# Fitting a nanobody to a helical face of ClpS

This site asks a binder to cover exposed methionines and branched aliphatic side chains while accommodating the carboxylates, histidine and loop backbone beside them. Burying the nonpolar surface is favorable, but polar groups that lose their water need new partners.

The target is the ATP-dependent Clp protease adapter protein ClpS from Campylobacterota: MSNEIEIELNEDLEVEEPKKYNVFLLNDDYSTMDFVIDVLVKVFRKTNSEAETIMLNIHNNGKGLCGVYSFEIASTKVAQVKTMSREKGFPLKAVMEEE

The starting binder is a nanobody (VHH): QVQLVESGGGLVRTGGSLRLSCAASGSITNFFMWKWYRQAPGLQREWIATILFSPGVKYASSVEGRFTGSRENEETVYLYLNNLEPEDTAVYYCEVETLGKPETYWGQGTQVTVSS

Backbone model:
């Protein structure tokens, strides 16, 4: 009986790149500028200059892109915004959508 | 209902200084972008400053270096008028825009008169 070792190169084996998700803060009528800044700095780690740009986008377009993350990190960011908003009594929301 | 009240105007000699205030009151406080304008007799309203939280205040070239804007808190901004000249004579207006809905509020104005 013979043993044959066959080495097969499989170029069809691909590692699917994990999907990325955009996280937006949504416009609302009640959240204060100072609260939105606090969220952008604490949750999204933005500088004041970056936060200004994002808030201009919220003001002008109804939403501002805060970052692009893996599903798990994006979900965590959305939950953190929800928690901070509830604690401070503001209706600020984040949403995530596939890139 | 939001009300804006400008104050701090008055009569001052050339080279003098004033501090204008703009205070908002009412049921909502999601103010984002504050602007100062002025209107001299017979002229159109002129934009002079825009106040955001960073990187500071944007100024019209006619006032840059002489006027300084600042934000005191969510409901109050200032405009410091230095080295005043007779051509700075005008009614000064404050305007604020909310972060979310693009509602604009403005006040009655405060008179600044610069004498020779």
């Amino acid at each position: 009986m013979s043993n044959e070792i066959e080495i097969e190169l499989n170029e069809d084996l691909e590692v699917e790149e994990p999907k990325k998700y955009n996280v937006f803060l949504l416009n609302d009528d009640y959240s204060t500028m100072d609260f939105v800044i606090d969220v952008l700095v604490k949750v999204f780690r933005k500088t004041n200059s970056e936060a200004e740009t994002i808030m201009l986008n919220i003001h002008n377009n109804g939403k501002g892109l805060c970052g692009v993350y893996s599903f798990e990190i994006a979900s965590t960011k959305v939950a953190q915004v929800k928690t901070m908003s509830r604690e401070k009594g503001f209706p600020l929301k984040a949403v995530m959508e596939e890139e | 209902q939001v009300q804006l009240v400008e104050s701090g105007g008055g009569l001052v000699r050339t080279g003098g200084s004033l501090r204008l205030s703009c205070a908002a009151s009412g049921s909502i406080t999601n103010f984002f972008m504050w602007k100062w304008y002025r209107q001299a007799p017979g002229l159109q309203r002129e934009w002079i400053a825009t106040i955001l939280f960073s990187p500071g205040v944007k100024y019209a070239s006619s006032v840059e270096g002489r006027f300084t804007g600042s934000r005191e808190n969510e409901e109050t901004v200032y405009l410091y008028l230095n080295n005043l000249e007779p051509e700075d004579t005008a009614v000064y207006y404050c305007e604020v825009e909310t972060l979310g809905k693009p509602e604009t509020y403005w006040g009655q104005g405060t008179q600044v008169t610069v004498s020779s």

Every structure here is a prediction, and every effect on binding is computed from those models rather than measured. Numbering runs sequentially along each chain and follows no antibody scheme.

At the outset, binder Phe32 in CDR1 and Leu99 in CDR3 share target Met33, Met55 and His59, while binder Phe53 in CDR2 covers the neighboring helical surface. Each mutant is made from the incumbent, the best design so far.

## 1. Asn30 to Arg, Ser54 to Leu, Leu99 to Trp

Mutating binder Asn30 to Arg, Ser54 to Leu and Leu99 to Trp makes the modelled interaction much stronger, and this mutant becomes the incumbent. Trp99 keeps leucine's contacts with target Met55 and His59, adds Met33, Val36 and Ile58, and hydrogen-bonds to the Ser31 backbone. An indole suits such a spot, offering a broad nonpolar face and an NH donor.

Leu54 rests against target Ile37, Asn48 and Glu52, where serine only grazed the last two. Arg30 gives up asparagine's hydrogen bond to the target Asp29 backbone. The pose also shifts, costing binder Arg71 its salt bridge to target Asp34, and Phe53 its packing against target Ala51 and Glu52. The added burial probably outweighs these losses, though this mutant cannot apportion the credit.

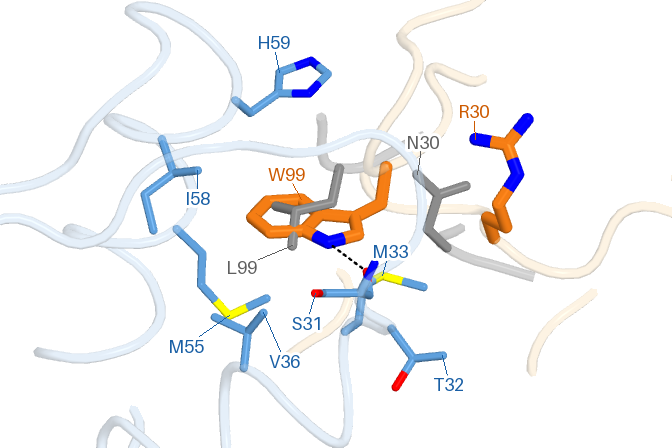
Leu99 to Trp and Asn30 to Arg, with old side chains in gray, new ones in orange, and target residues including Ser31, Met33, Met55 and His59 in blue. In every panel, a dashed line is a polar contact in that particular model; only those that persist from model to model count as bonds in the text.

## 2. Arg30 to Asn, Phe31 to Ile, Thr98 to Ile

Changing Arg30 to Asn, Phe31 to Ile and Thr98 to Ile leaves the modelled interaction about the same, so the incumbent stays. Before and after, binder positions 30 and 31 only brush target Met33, and position 98 only brushes His59. The tolerated reversion suggests that Arg30 contributed little to the first gain.

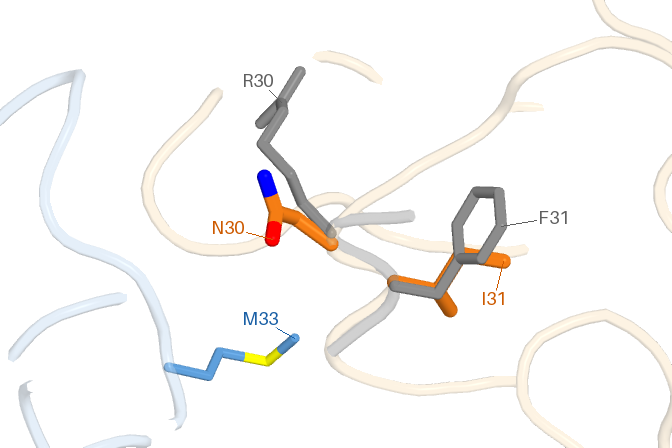
Arg30 to Asn and Phe31 to Ile beside target Met33.

## 3. Met33 to Tyr

Mutating the binder's own Met33 to Tyr weakens the modelled interaction. The methionine lies at the edge of target Leu56 and His59, and tyrosine keeps only the marginal His59 contact. New contacts appear elsewhere, including a salt bridge from binder Arg30 to target Asp34, so the contacts do not readily explain the loss.

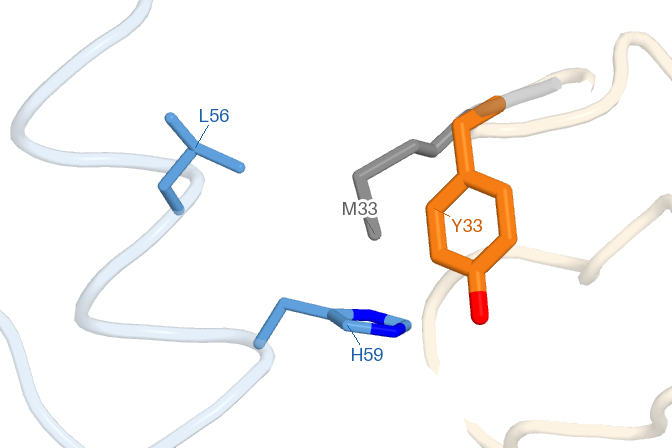
Binder Met33 to Tyr near target Leu56 and His59.

## 4. Phe32 to Tyr, Leu52 to Ile, Phe53 to Ile

With Phe32 to Tyr, Leu52 to Ile and Phe53 to Ile, the modelled interaction gets much weaker, and the nanobody can no longer be placed reliably. In the incumbent, these three residues together cover target Met33, Ile37, Glu52, Met55, Leu56 and His59. An added hydroxyl and two β-branched side chains could each disturb that fit, but their effects cannot be separated.

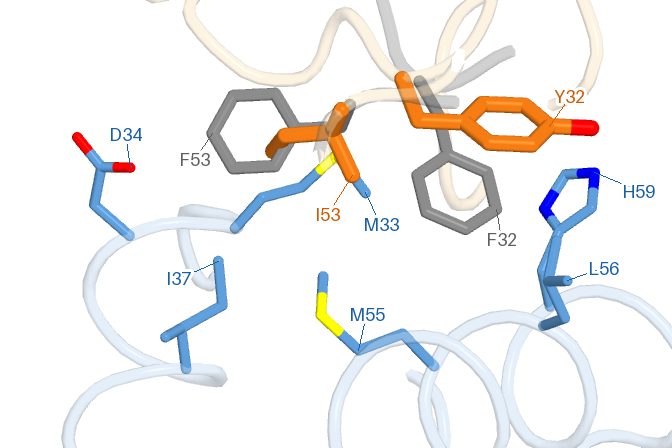
Phe32 to Tyr and Phe53 to Ile, with target Met33, Ile37, Met55, Leu56 and His59.

## 5. Met33 to Phe, Leu54 to Tyr, Gly100 to Ser

Combining binder Met33 to Phe, Leu54 to Tyr and Gly100 to Ser greatly weakens the modelled interaction. Phe33 stays peripheral, and Tyr54 keeps leucine's partners while adding a backbone hydrogen bond to target Glu52. Ser100 bonds to the target Ser31 backbone in place of glycine's backbone bond to Asn27, and binder Leu52 loses its packing against target Leu56. Either loss could matter.

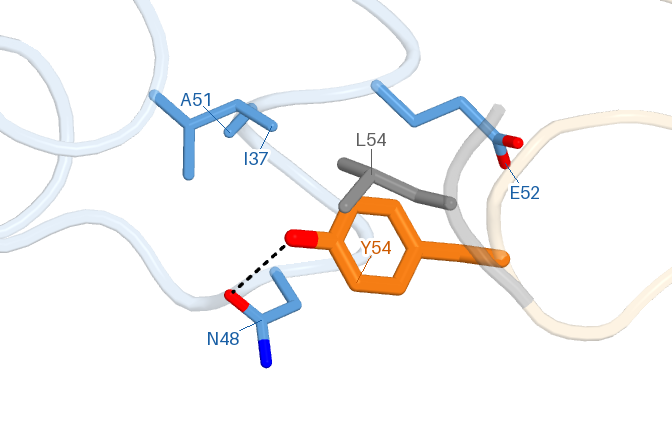
Leu54 to Tyr among target Ile37, Asn48, Ala51 and Glu52.

## 6. Gly100 to Ser

Gly100 to Ser on its own makes the modelled interaction much weaker, so it could account for the previous result. The backbone hydrogen bond to target Asn27 disappears again, although serine contacts target Asp29 and bonds to the Ser31 backbone. Glycine may permit a backbone conformation or a close approach, next to Trp99, that serine cannot match.

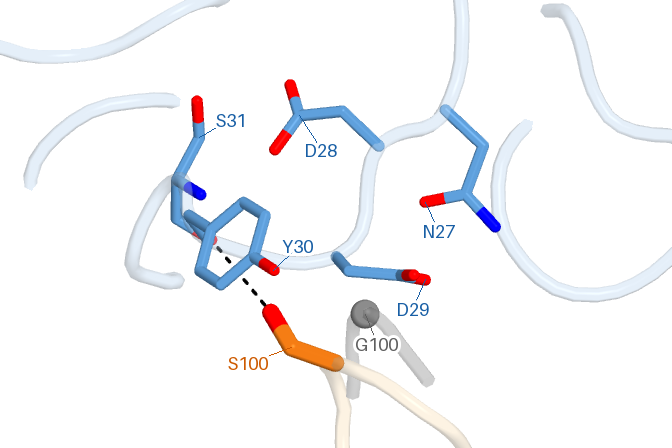
Gly100 to Ser beside the target loop from Asn27 to Ser31.

## 7. Leu54 to Phe, Gly56 to Ile, Trp99 to Phe

The mutant carrying Leu54 to Phe, Gly56 to Ile and Trp99 to Phe has a far weaker modelled interaction. Phe99 retains most of the indole's packing but misses target Val36 and has no side-chain donor for Ser31. Phe54 holds target Asn48 but lets go of Ile37 and Glu52. New contacts from Ile56 to target Glu52, and from Arg30 to the target loop, apparently fail to compensate.

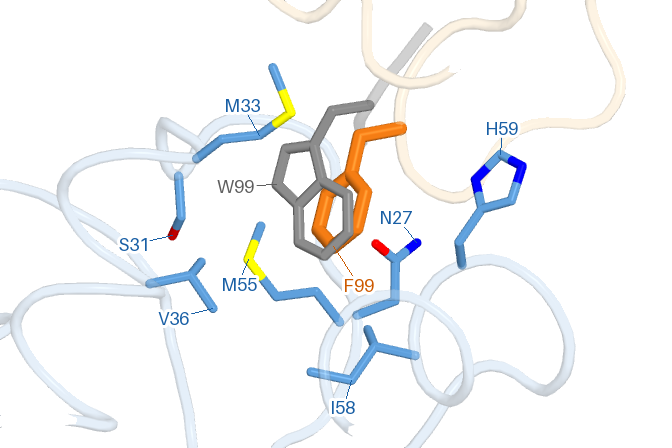
Trp99 to Phe, with target Ser31, Met33, Val36, Met55, Ile58 and His59.

## 8. Phe32 to Met

After Phe32 to Met, the modelled interaction is weaker. Methionine still reaches target Met55, Leu56 and His59, but loses target Met33. The flat, rigid ring probably spans this patch better than a flexible chain does.

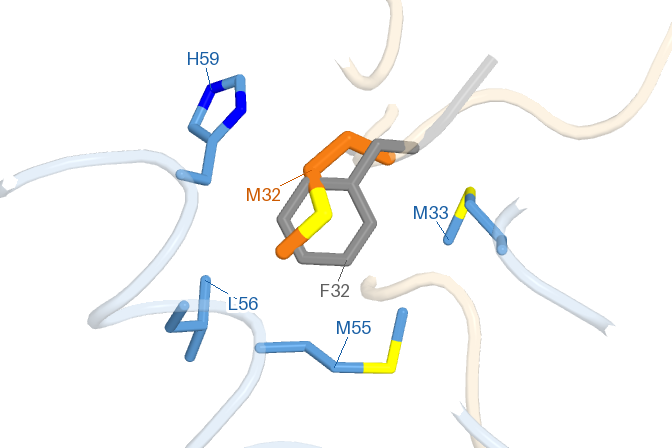
Phe32 to Met facing target Met33, Met55, Leu56 and His59.

## 9. Arg30 to Ser, Thr98 to Asn, Trp99 to Met

Together, Arg30 to Ser, Thr98 to Asn and Trp99 to Met weaken the modelled interaction sharply and leave the binding orientation uncertain. Binder positions 30 and 98 make only glancing contacts and tolerate other changes in mutant 2. Suspicion therefore falls on the loss of the indole, with its broad packing and hydrogen bond.

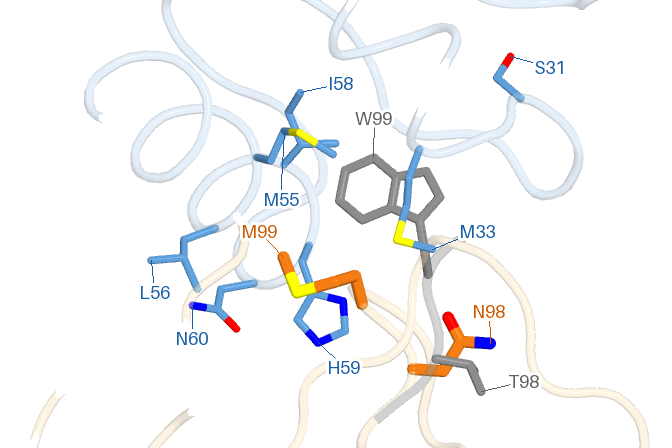
Trp99 to Met and Thr98 to Asn, laid onto the incumbent's pose near target Ser31, Met33, Met55, Ile58 and His59.

## 10. Trp99 to Leu

Reverting only Trp99 to Leu makes the modelled interaction much weaker, with no dependable placement of the binder. This isolates tryptophan's importance in the incumbent. Leucine's side chain cannot bond to target Ser31 and is presumably too small to span Met33, Val36, Met55, Ile58 and His59.

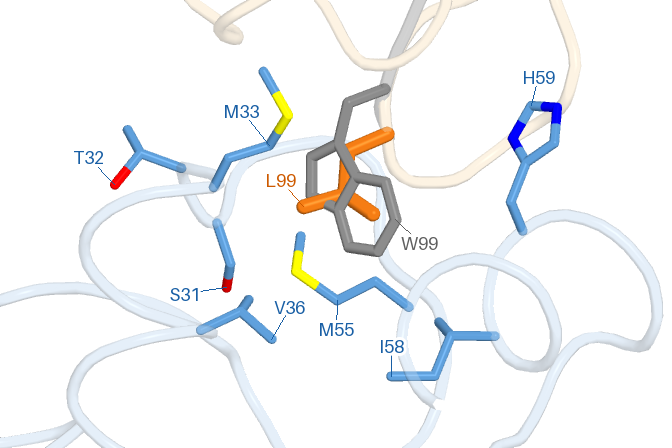
Trp99 to Leu, with target Ser31, Met33, Val36, Met55, Ile58 and His59.

## 11. Phe32 to Tyr, Gly100 to Tyr, Pro102 to Ser

Introducing Phe32 to Tyr, Gly100 to Tyr and Pro102 to Ser gives a much weaker modelled interaction and a complex too uncertain to read. Pro102 only skims target His59 in the incumbent, so the other mutations are likelier causes. One brings a hydroxyl to a largely nonpolar patch, and the other puts a ring where even serine is costly.

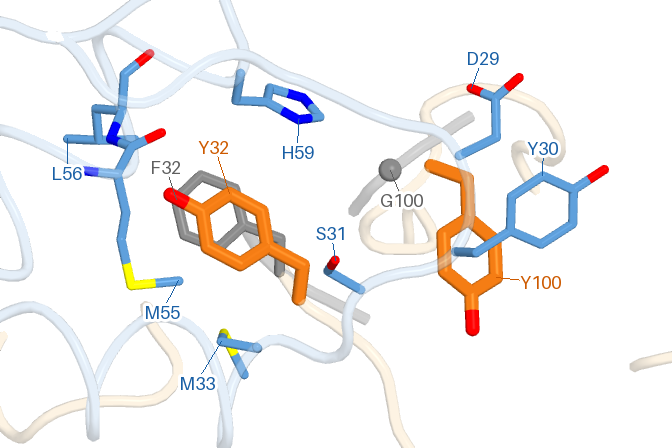
Phe32 to Tyr and Gly100 to Tyr near target Asp29, Ser31, Met33, Met55 and His59.

## 12. Phe53 to Tyr

Phe53 to Tyr strengthens the modelled interaction, and this mutant replaces mutant 1 as the incumbent. The ring stays against target Met33 and Ile37 and now hydrogen-bonds to Asp34. The binder Gly56 backbone also gains a bond to target Glu52. Tyrosine seems suited to this boundary, where nonpolar surface meets a carboxylate.

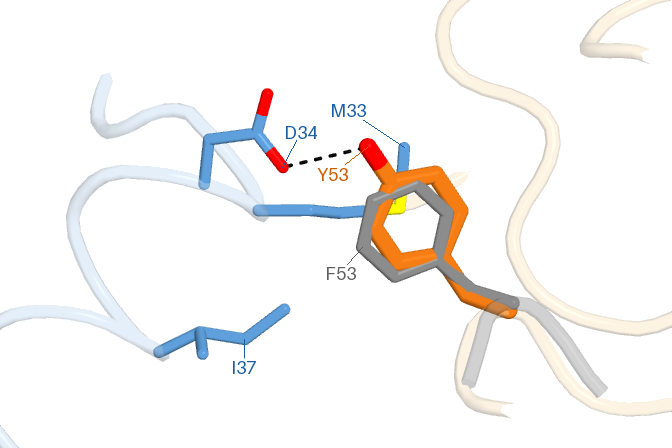
Phe53 to Tyr beside target Met33, Asp34 and Ile37.

## 13. Phe32 to Tyr, Tyr53 to Val, Leu54 to Ser

With Phe32 to Tyr, Tyr53 to Val and Leu54 to Ser, the modelled interaction becomes far weaker, and no trustworthy pose emerges. Shrinking both CDR2 side chains probably uncovers target Ile37, and valine cannot bond to Asp34. Every mutant containing Tyr32 has lacked a reliable pose, but always in company with other mutations.

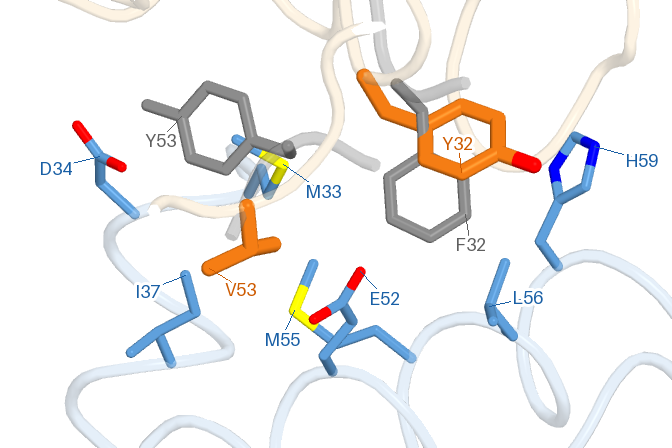
Phe32 to Tyr and Tyr53 to Val, with target Met33, Asp34, Ile37, Met55 and His59.

## 14. Pro55 to Glu

Mutating Pro55 to Glu makes the modelled interaction stronger and yields a new incumbent. Proline hardly meets target Glu52, whereas the backbones of binder Tyr53, Leu54 and Glu55 now all hydrogen-bond to it, though Leu54 loses target Ala51. Since the new side chain shares Glu52's charge, the benefit probably comes from removing proline, which frees a backbone NH and may let the loop settle around the carboxylate.

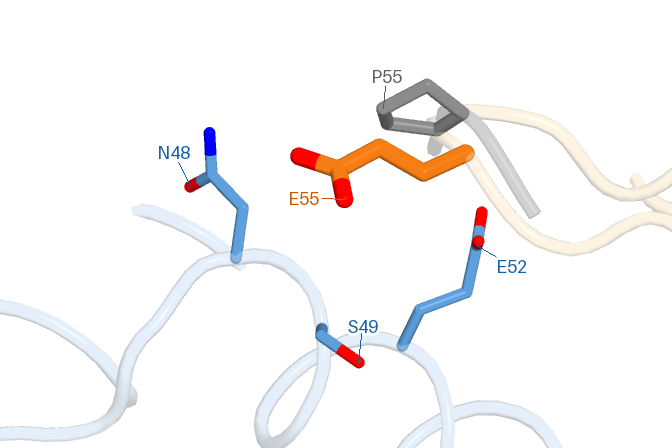
Pro55 to Glu near target Asn48, Ser49 and Glu52.

## 15. Tyr53 to Phe

Returning Tyr53 to Phe leaves the modelled interaction essentially unchanged, and the incumbent keeps its tyrosine. The bond to target Asp34 goes, while the packing against Met33 and Ile37 and the backbone bond to Glu52 remain. The hydroxyl that helps in mutant 12 may matter less once the loop backbone grips Glu52.

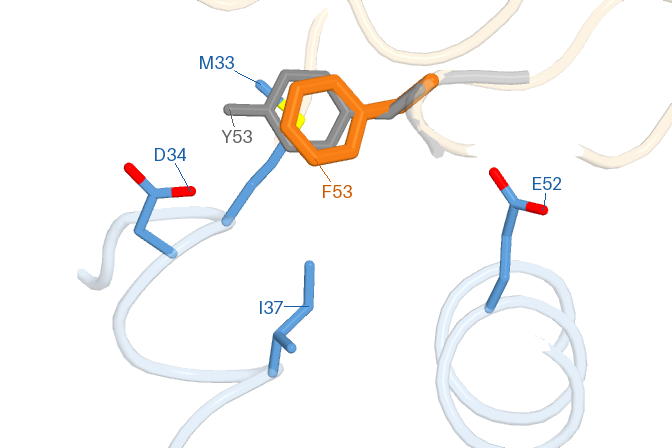
Tyr53 to Phe, with target Met33, Asp34, Ile37 and Glu52.

## 16. Tyr53 to Asp

Tyr53 to Asp weakens the modelled interaction greatly. Aspartate keeps target Met33 and the backbone bond to Glu52, but loses Ile37 and Asp34. Because phenylalanine manages without the Asp34 bond, the likelier causes are the missing ring and a negative charge placed near two target carboxylates.

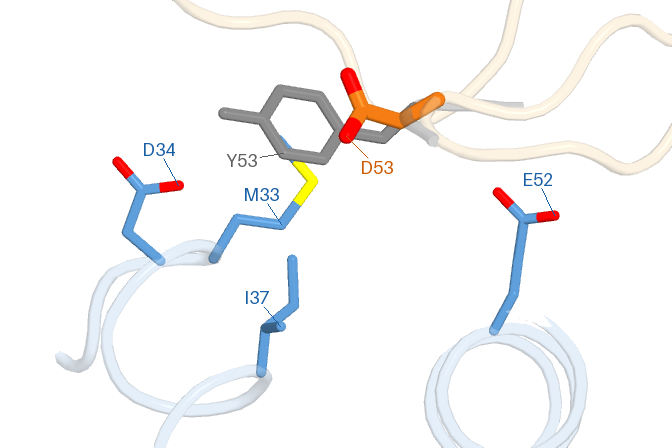
Tyr53 to Asp, with target Met33, Asp34, Ile37 and Glu52.

## What ClpS asks of a binder

The best design is mutant 14, whose modelled interaction is much stronger than that of the starting nanobody and whose interface is confidently predicted. It carries Asn30 to Arg, Phe53 to Tyr, Ser54 to Leu, Pro55 to Glu and Leu99 to Trp.

Its sequence is: QVQLVESGGGLVRTGGSLRLSCAASGSITRFFMWKWYRQAPGLQREWIATILYLEGVKYASSVEGRFTGSRENEETVYLYLNNLEPEDTAVYYCEVETWGKPETYWGQGTQVTVSS

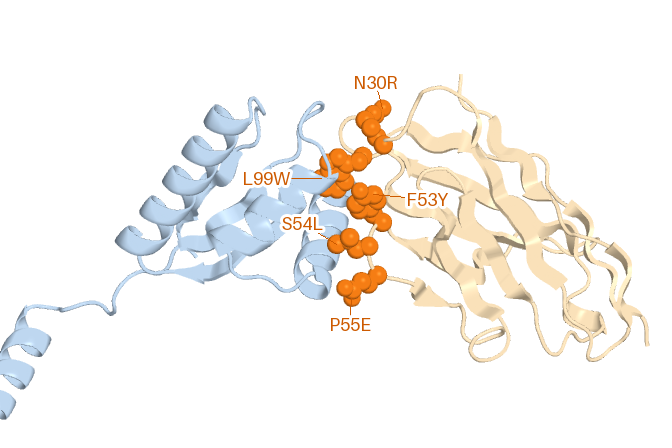
The final complex, with ClpS in pale blue, the nanobody in pale orange and side chains that differ from the start as orange spheres.

The predictions favor aromatic side chains gathered around target Met33. Binder position 99 wants tryptophan, which both covers nonpolar surface and bonds to the target Ser31 backbone. Position 32 prefers phenylalanine to methionine, and position 53 takes tyrosine or phenylalanine against target Ile37. Leu54 extends that packing, although its contribution is never isolated.

The favored polar contacts come largely from the binder's backbone: Gly100 meets target Asn27, and positions 53 to 56 engage target Glu52 once proline is gone from 55. Binder Glu97 bonds to target His59 in both the starting and final designs but is untested, while positions 30, 31 and 98 appear more tolerant.

The models argue against smaller residues at 99, serine at 100, aspartate at 53 and tyrosine at binder position 33, and less certainly against tyrosine at 32. They also give no reason to pursue the salt bridge from binder Arg30 to target Asp34, which appears only in mutants predicted to bind more weakly.